# Mutating a minibinder against a Streptomyces serine hydrolase

The target is a serine hydrolase from Streptomyces.

Target sequence: MRRIPTCVLTDAAPPRASDGHAPDRFVQIGSLTKALTGTLLARMAEAGVVAPDDPVDRWLPAPPGTGITLLHLARHTSGLPRLPPGLGRRDPYATFGHAELERLVRDLDTVTVRPPGDEEYSNLGYAVLGAALAAAGGASYEDLLEEYVLRPAGVTEVTVRPAPARRLTAPGLLPGTRRRPWTMDGAILPAGGLWATPRAVAALVVALLVERRLGEPGPGWQSAGPLSWHNGATRDASVFAGAMTDGRWAVVHRLNGRPDDTDRAGIALLRRA

Starting binder sequence: MIKFDRLTDEDLELLFEIRAVYSRTGDEELVIERMAREFGDSFSREEIEEMYEYLRRSGFLNYKYDPEYDRYLI

Structure prediction before any mutation:
Amino acid sequence: MRRIPTCVLTDAAPPRASDGHAPDRFVQIGSLTKALTGTLLARMAEAGVVAPDDPVDRWLPAPPGTGITLLHLARHTSGLPRLPPGLGRRDPYATFGHAELERLVRDLDTVTVRPPGDEEYSNLGYAVLGAALAAAGGASYEDLLEEYVLRPAGVTEVTVRPAPARRLTAPGLLPGTRRRPWTMDGAILPAGGLWATPRAVAALVVALLVERRLGEPGPGWQSAGPLSWHNGATRDASVFAGAMTDGRWAVVHRLNGRPDDTDRAGIALLRRA
Amino acid sequence: MIKFDRLTDEDLELLFEIRAVYSRTGDEELVIERMAREFGDSFSREEIEEMYEYLRRSGFLNYKYDPEYDRYLI
């Protein structure tokens, strides 16, 4: 029998955790990372380091003439495929390193599946975006994220590689066992590789979506009417993070279970009674 | 007619339920029929079809049939 450790934070109640989850342990947040990478783009653009309309070939050794901009990458309108090629089975992103990304970038005109314009969600697109921002900023993605996003928002407990003792991973099938998390600190990092505590995710939602300490939510956040949000998943983790324009917000993180049930739980918590 | 510039809490529930059922089935007709049964007191069939088409055009409908493929989601 598989347990589903769950952590819930909202504007209306203290944090709740069940089945061994905790608000102060680092968990994988998957594609919620994209909300931070898109915020990084917006912050670096405000600082004049990049322009959102910069072509990708300004910052990376891509062929000229693809028409792909940094903003296209953030908005999922670049025409790049959803996934990097050649993903492994057990640890699929472990083989997607910076050398592999560099190779794809050099052939970016052949990697695209359509011209920029139409929306199609792309993990590869965010890997390219993060690499372009690192090149433009002259520093690692994680250092830029700290400088431009996390420190100005006043948020800690978001990192690429938390200390092992601080990590929380899904319970395995056999009693006392834990499932090994995906290795996501390579080229996929800007698309989904961050770890955060649930309380840090809540702090990000408050800082970025409710209080708007860094201005309007960046292009990585999804919009649906009054809702700004993003979800995320890895093999064994899922998260929903979102806020309404009236200040209601919710964060749900689950280990094991289905990601769509995590989204449902988040939306249910945002409902007015 | 759904007001996409000011979605209500009920609209958001429909939106996320369509996404959830589609992610498991990949079947537009099944999604529409199920939403008509579950949300029929709040939404007409036409409104359900409007929300479905909005999600389809916006790129928010994802279907993963292969259980092994779920390992690649982020």
């Amino acid at each position: 029998m598989r347990r589903i450790p769950t952590c819930v934070l909202t504007d209306a109640a203290p944090p709740r955790a069940s089945d061994g989850h905790a608000p102060d342990r680092f968990v994988q947040i998957g594609s919620l990372t994209k909300a931070l990478t898109g915020t990084l783009l917006a912050r670096m653009a405000e600082a004049g380091v990049v322009a959102p309309d910069d072509p990708v070939d300004r910052w990376l050794p891509a062929p000229p003439g693809t028409g792909i901009t940094l903003l296209h990458l953030a908005r999922h309108t670049s025409g790049l495929p959803r996934l990097p090629p050649g993903l492994g089975r057990r640890d699929p992103y472990a083989t997607f390193g910076h050398a592999e990304l560099e190779r794809l970038v050099r052939d970016l005109d052949t990697v695209t599946v359509r011209p920029p314009g139409d929306e199609e969600y792309s993990n590869l697109g965010y890997a390219v975006l993060g690499a372009a921002l690192a090149a433009a900023g002259g520093a690692s993605y994680e250092d830029l994220l700290e400088e431009y996003v996390l420190r100005p928002a006043g948020v800690t407990e978001v990192t690429v590689r938390p200390a092992p003792a601080r990590r929380l991973t899904a319970p395995g099938l056999l009693p006392g066992t834990r499932r090994r998390p995906w290795t996501m600190d390579g080229a996929i990092l800007p698309a989904g590789g961050l770890w955060a505590t649930p309380r840090a995710v809540a702090a990000l939602v408050v800082a970025l979506l409710v209080e708007r300490r860094l201005g309007e939510p960046g292009p990585g956040w999804q919009s649906a009417g009054p809702l700004s949000w993003h979800n995320g998943a890895t093999r064994d983790a899922s998260v929903f993070a979102g806020a309404m324009t009236d200040g209601r917000w919710a964060v749900v993180h689950r280990l094991n279970g289905r990601p769509d049930d995590t989204d449902r739980a988040g939306i249910a918590l945002l409902r007015r009674a | 007619m759904i007001k996409f510039d000011r979605l209500t809490d009920e609209d958001l529930e429909l939106l996320f339920e369509i996404r959830a059922v589609y992610s498991r089935t990949g079947d537009e007709e099944l999604v529409i029929e199920r939403m008509a049964r579950e949300f029929g007191d709040s939404f007409s069939r036409e409104e359900i079809e409007e929300m479905y088409e909005y999600l389809r055009r916006s790129g928010f409908l994802n279907y993963k049939y292969d259980p092994e493929y779920d390992r690649y989601l982020i």

All structures and outcomes here come from computed predictions, not laboratory measurements.

## F16S

F16S scores far below the starting design, which remains the incumbent, or best design so far. Binder Phe16, in helix 1, nestles among target Leu227, Trp229, Phe240, Asp263 and Ile267. With serine there, no reliable complex is predicted. A small polar side chain probably cannot fill this largely hydrophobic patch.

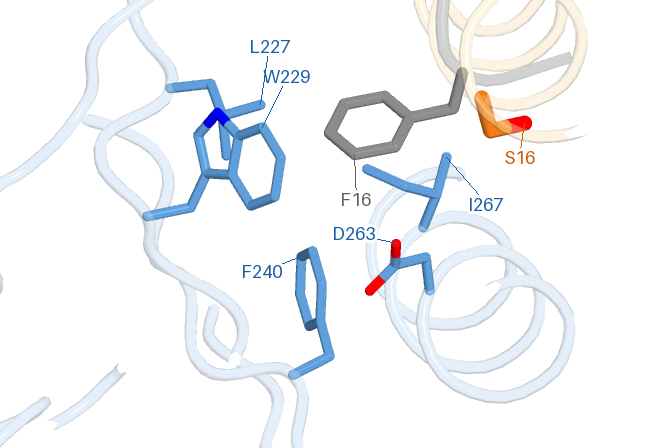
F16S, with the old side chain gray, the new one orange, and target Leu227, Trp229, Phe240, Asp263 and Ile267 blue. Each close-up shows one of several predicted models, with close polar atoms joined by dashes; the discussion ignores those that don't recur across predictions.

## F4E/E13D/R24I

The predicted effect of F4E/E13D/R24I is strongly negative. In the incumbent, loop residue Phe4 grazes target Gly225, while helix 1 forms salt bridges from Glu13 to target Arg271 and from Arg24 to target Asp260 and Asp261, despite the target's nearby Arg258 and Arg264. The mutant cannot be placed with confidence. Shortening one charged side chain and removing another may break those bridges, but no mutation is isolated.

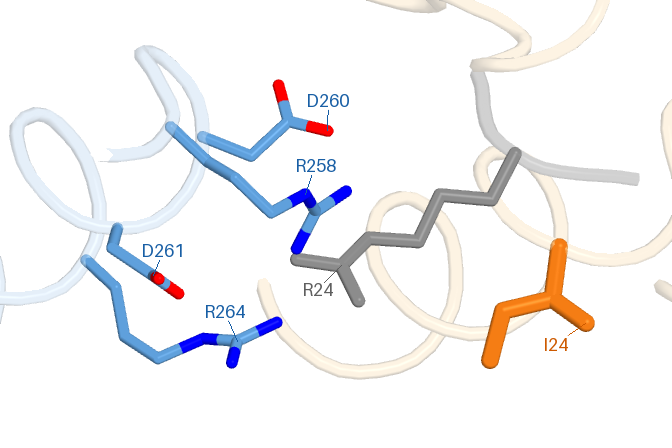
R24I with target Arg258, Asp260, Asp261 and Arg264.

## L61F

With L61F, predicted affinity rises, and the mutant becomes the incumbent. Neither side chain at this loop position contacts the target consistently, so the benefit may be indirect. Binder Leu12 trades target Leu227 for Pro226 and Ile267, binder Glu17 settles against target Arg264, and binder Leu7 loses its packing.

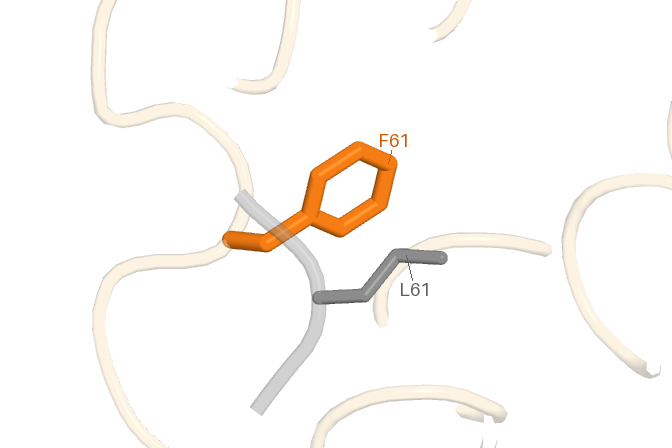
L61F, with no target residue near enough to draw.

## I74F

I74F leaves predicted binding about unchanged and is not kept. The binder's terminal isoleucine rests against target Arg82 and Tyr121. Phenylalanine instead meets target Ala233 and hydrogen-bonds through its backbone to target Asn123, apparently an even exchange.

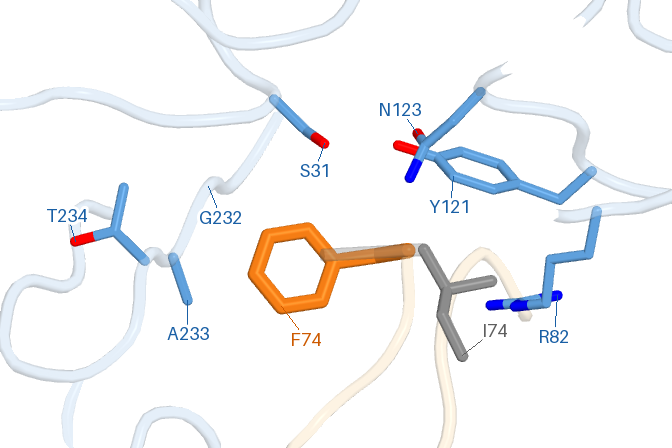
I74F with target residues including Arg82, Tyr121, Asn123 and Ala233.

## S23N

S23N scores below the incumbent. Serine and asparagine alike only brush target Asp260 from helix 1, so local contacts do not explain the decline. Losses farther along the helix may matter: binder Asp9 gives up its hydrogen bond to the target's Arg272 backbone, and binder Leu12 leaves target Pro226 and Ile267.

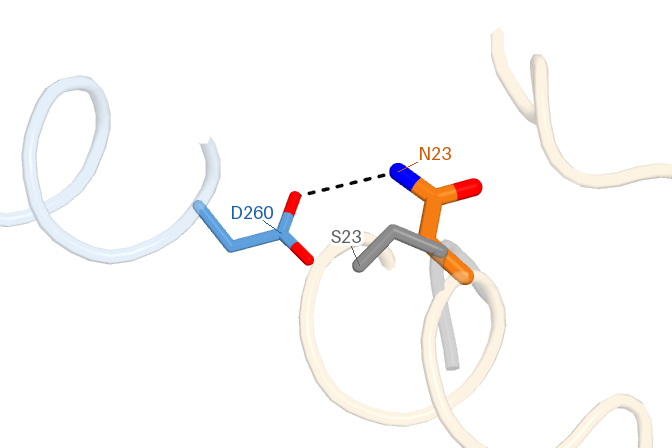
S23N beside target Asp260.

## F16L/S58Y/R71M

For F16L/S58Y/R71M, predicted affinity falls sharply, and no dependable binding mode emerges. Two of the replaced binder residues have only glancing contacts: Ser58 in helix 3 with target Gln222 and Ser223, and loop residue Arg71 with target Trp182. Given F16S, losing the Phe16 ring is the likeliest cause. Leucine, though hydrophobic, may cover too little of the patch, but the other mutations could contribute.

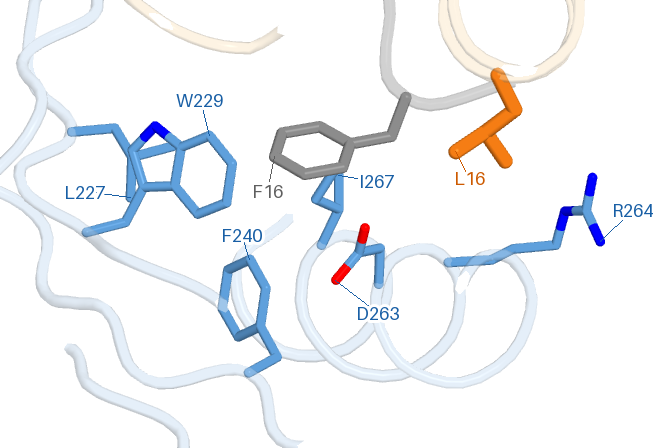
F16L with target Leu227, Trp229, Phe240, Asp263, Arg264 and Ile267.

## S23Y/Y54N/F60Q

S23Y/Y54N/F60Q reduces predicted binding. Binder Tyr23 makes fuller contact with target Asp260 than serine does, while Asn54 in helix 3 loses tyrosine's light touch on target residues 223–225. Binder Phe60, in a loop, lies against target Ala224 and Trp229, whereas glutamine hydrogen-bonds to the target's Ser223 backbone. That bond may not repay the lost hydrophobic packing, though the three effects cannot be separated.

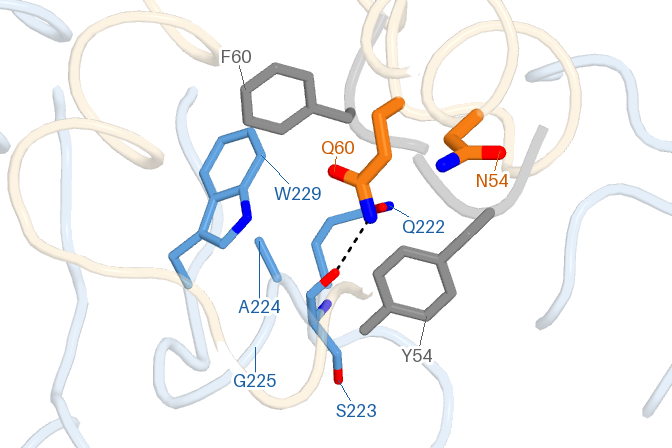
F60Q and Y54N with target Gln222, Ser223, Ala224, Gly225 and Trp229.

## L7P/R57K/Y63R

L7P/R57K/Y63R has a large negative predicted effect, leaving the binder's placement uncertain. In the incumbent, loop residue Leu7 skims target Gly225 and Pro226, and Arg57 in helix 3 skims target Glu119. Binder loop residue Tyr63 does more, contacting target Pro259 and hydrogen-bonding to target Asp263. Arginine may fail to reproduce that fit, or proline may distort the backbone at position 7.

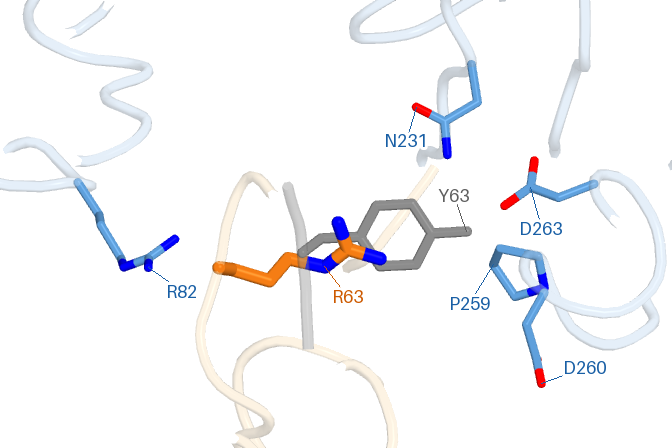
Y63R laid onto the earlier design's pose, with target Arg82, Asn231, Pro259, Asp260 and Asp263.

## L73F

L73F improves predicted binding and joins L61F in the incumbent. In the binder's terminal loop, Leu73 touches target Trp182 and Ala233, with a backbone hydrogen bond to target Asn123. Phenylalanine keeps only the Trp182 contact but reaches target Leu83 and Pro92. Its broader ring plausibly suits this second nonpolar patch.

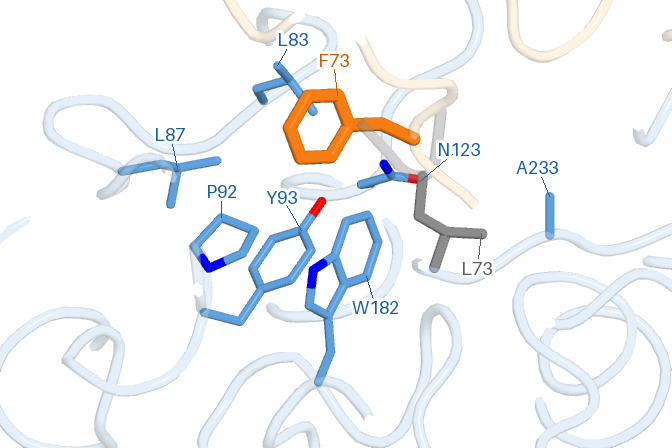
L73F with target residues including Leu83, Pro92, Asn123, Trp182 and Ala233.

## K64R

K64R scores about level with the incumbent and is set aside. The binder's loop lysine hardly reaches target Arg82, and arginine puts a like charge close to it. A new backbone hydrogen bond between binder Ser58 and target Ser223 may offset any repulsion.

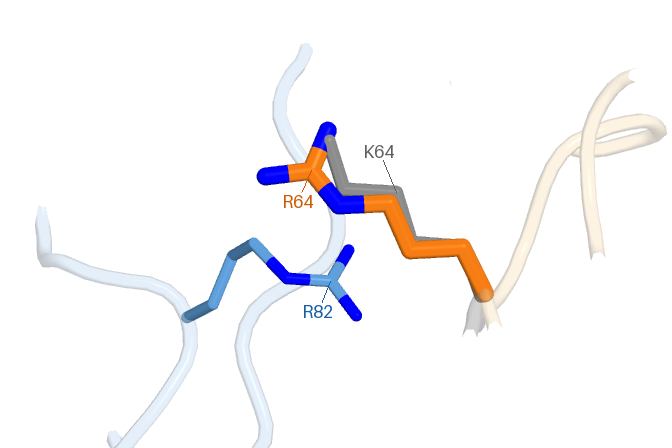
K64R beside target Arg82.

## A20K/S58N/K64Y

With A20K/S58N/K64Y, predicted affinity falls. Binder Ala20 in helix 1 sits against target Asp260, but lysine finds no lasting partner despite its opposite charge. Binder Asn58 now contacts target Ala224, and binder Tyr64 contacts target Arg82 and Leu83. The whole binder shifts, and its Asp9 loses target Arg248 and Arg271. Lysine may be too bulky here, although any of the mutations could drive the movement.

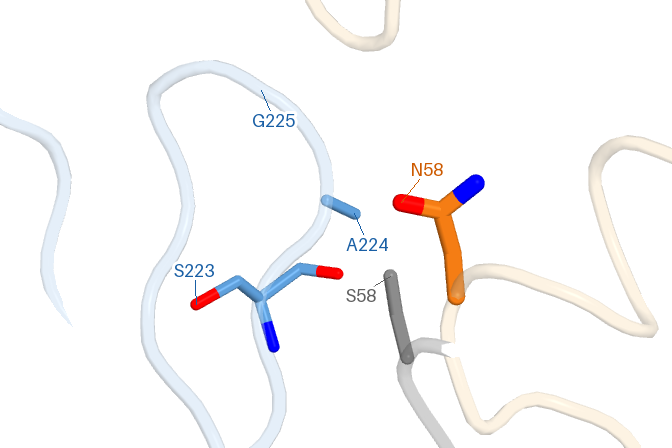
S58N with target Ser223, Ala224 and Gly225.

## D5E/S58N/I74F

The predicted effect of D5E/S58N/I74F is positive, and all three enter the incumbent. Binder Glu5 brushes target Gly225 and Pro226 from a loop where aspartate has no stable contact. Binder Asn58 replaces serine's faint contact with hydrogen bonds to target Ser223, including a backbone pairing. At binder position 74, isoleucine's contacts with target Gly30, Ser31, Tyr121 and Asn123 give way to packing against Ala233 and Pro259 and a backbone hydrogen bond to Asn123.

No single mutation earns the credit. I74F alone is neutral in an earlier background, and S58N also appears in a losing combination, so context probably matters.

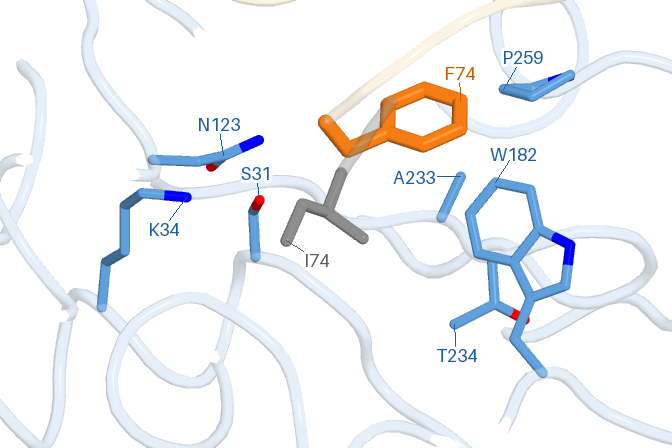
I74F with target residues including Ser31, Asn123, Ala233 and Pro259.

## Y72Q

Under Y72Q, predicted binding is essentially unchanged, and the incumbent stands. The binder's loop tyrosine only grazes target Trp182, Arg258 and Asp260. Glutamine hydrogen-bonds to target Arg82, a gain perhaps cancelled by hydrogen bonds lost at binder Asn58 and Gly59.

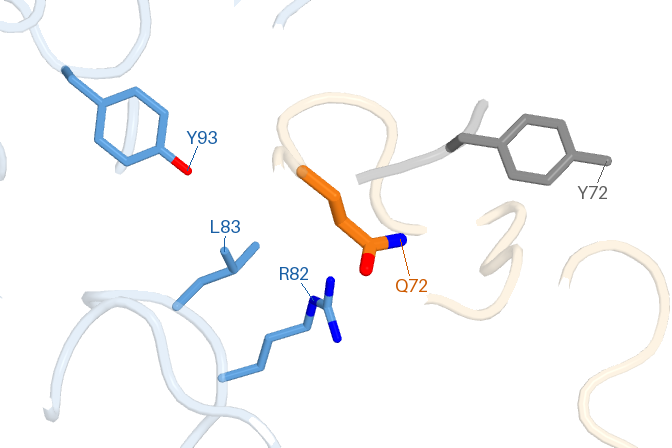
Y72Q, with the old binder laid onto the new pose, near target Arg82, Leu83 and Tyr93.

## L12K

L12K scores far below the incumbent. Binder Leu12, a helical turn from Phe16, tucks against target Ala224, Pro226, Met244 and Ile267. The lysine mutant yields no trustworthy complex, probably because burying a charge among these nonpolar residues is costly.

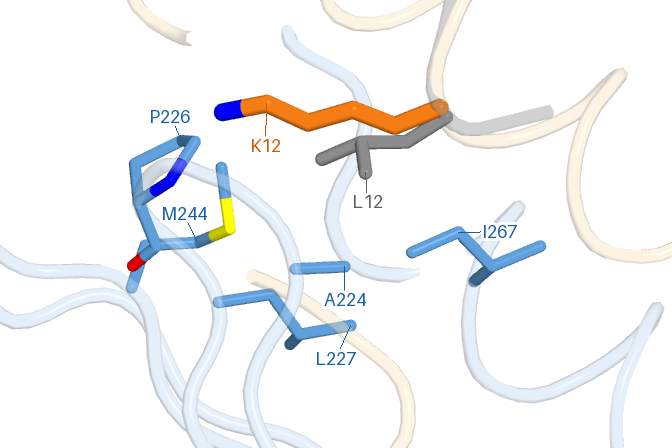
L12K laid onto the earlier design's pose, with target Ala224, Pro226, Leu227, Met244 and Ile267.

## D9M

D9M has a roughly neutral predicted effect and is not adopted. Binder Asp9, in helix 1, forms a salt bridge with target Arg248, touches target Arg271 and hydrogen-bonds to the target's Arg272 backbone. Methionine instead lies along target Met244, Ile267, Leu270 and Arg271. Hydrophobic packing seems to compensate for the lost polar bonds.

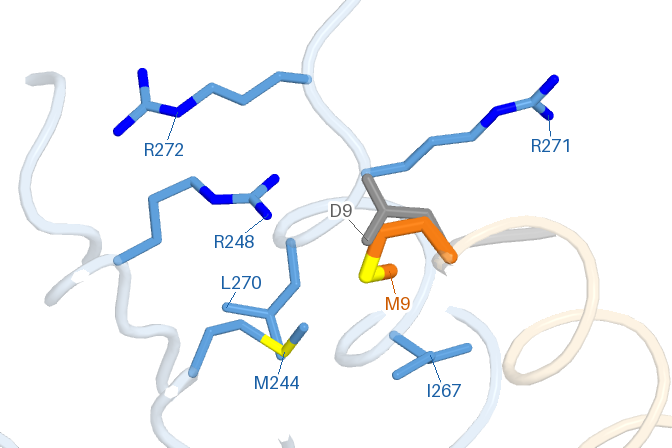
D9M with target Met244, Arg248, Ile267, Leu270, Arg271 and Arg272.

## D5E/S58N/L61F/L73F/I74F

The best design overall carries D5E/S58N/L61F/L73F/I74F. It scores far above the starting binder, and its interface is predicted with confidence.

Final binder sequence: MIKFERLTDEDLELLFEIRAVYSRTGDEELVIERMAREFGDSFSREEIEEMYEYLRRNGFFNYKYDPEYDRYFF

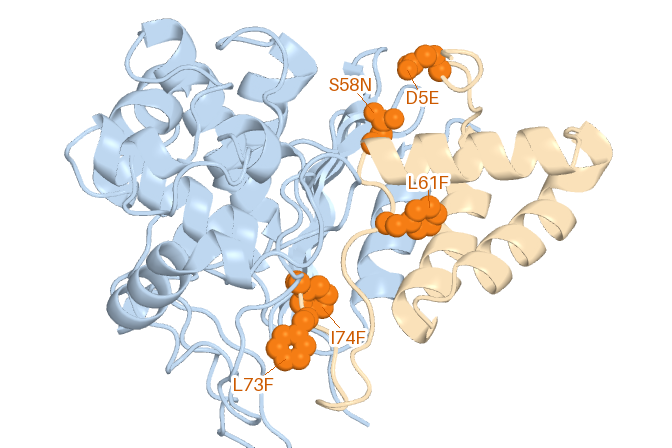
The whole final complex, with the target pale blue, the binder pale orange and side chains that differ from the start as orange spheres.

## What this target wants from a binder

The predictions favor a hydrophobic anchor on binder helix 1: Leu12 against target Met244 and Ile267, and aromatic Phe16 against target Leu227, Trp229 and Phe240. Complementary charges surround it in the model, with binder Glu10 and Glu13 facing target Arg271, Glu17 facing target Arg264, and Arg19 facing target Asp260 and Asp263, although none is tested alone. Binder position 9 accepts aspartate or methionine.

Farther along the binder, the predictions favor phenylalanine at 73, against target Leu83, Leu87, Pro92 and Tyr93, and at 61, apparently indirectly. Glu5, Asn58 and Phe74 are favored as a set, while position 64 tolerates arginine and position 72 glutamine.

The clearest changes to avoid are a small polar residue at binder position 16 and a positive charge at 12, with asparagine at 23 a lesser liability. Evidence from combined mutations, necessarily weaker, also favors keeping Ala20 small and Phe60 and Tyr63 aromatic.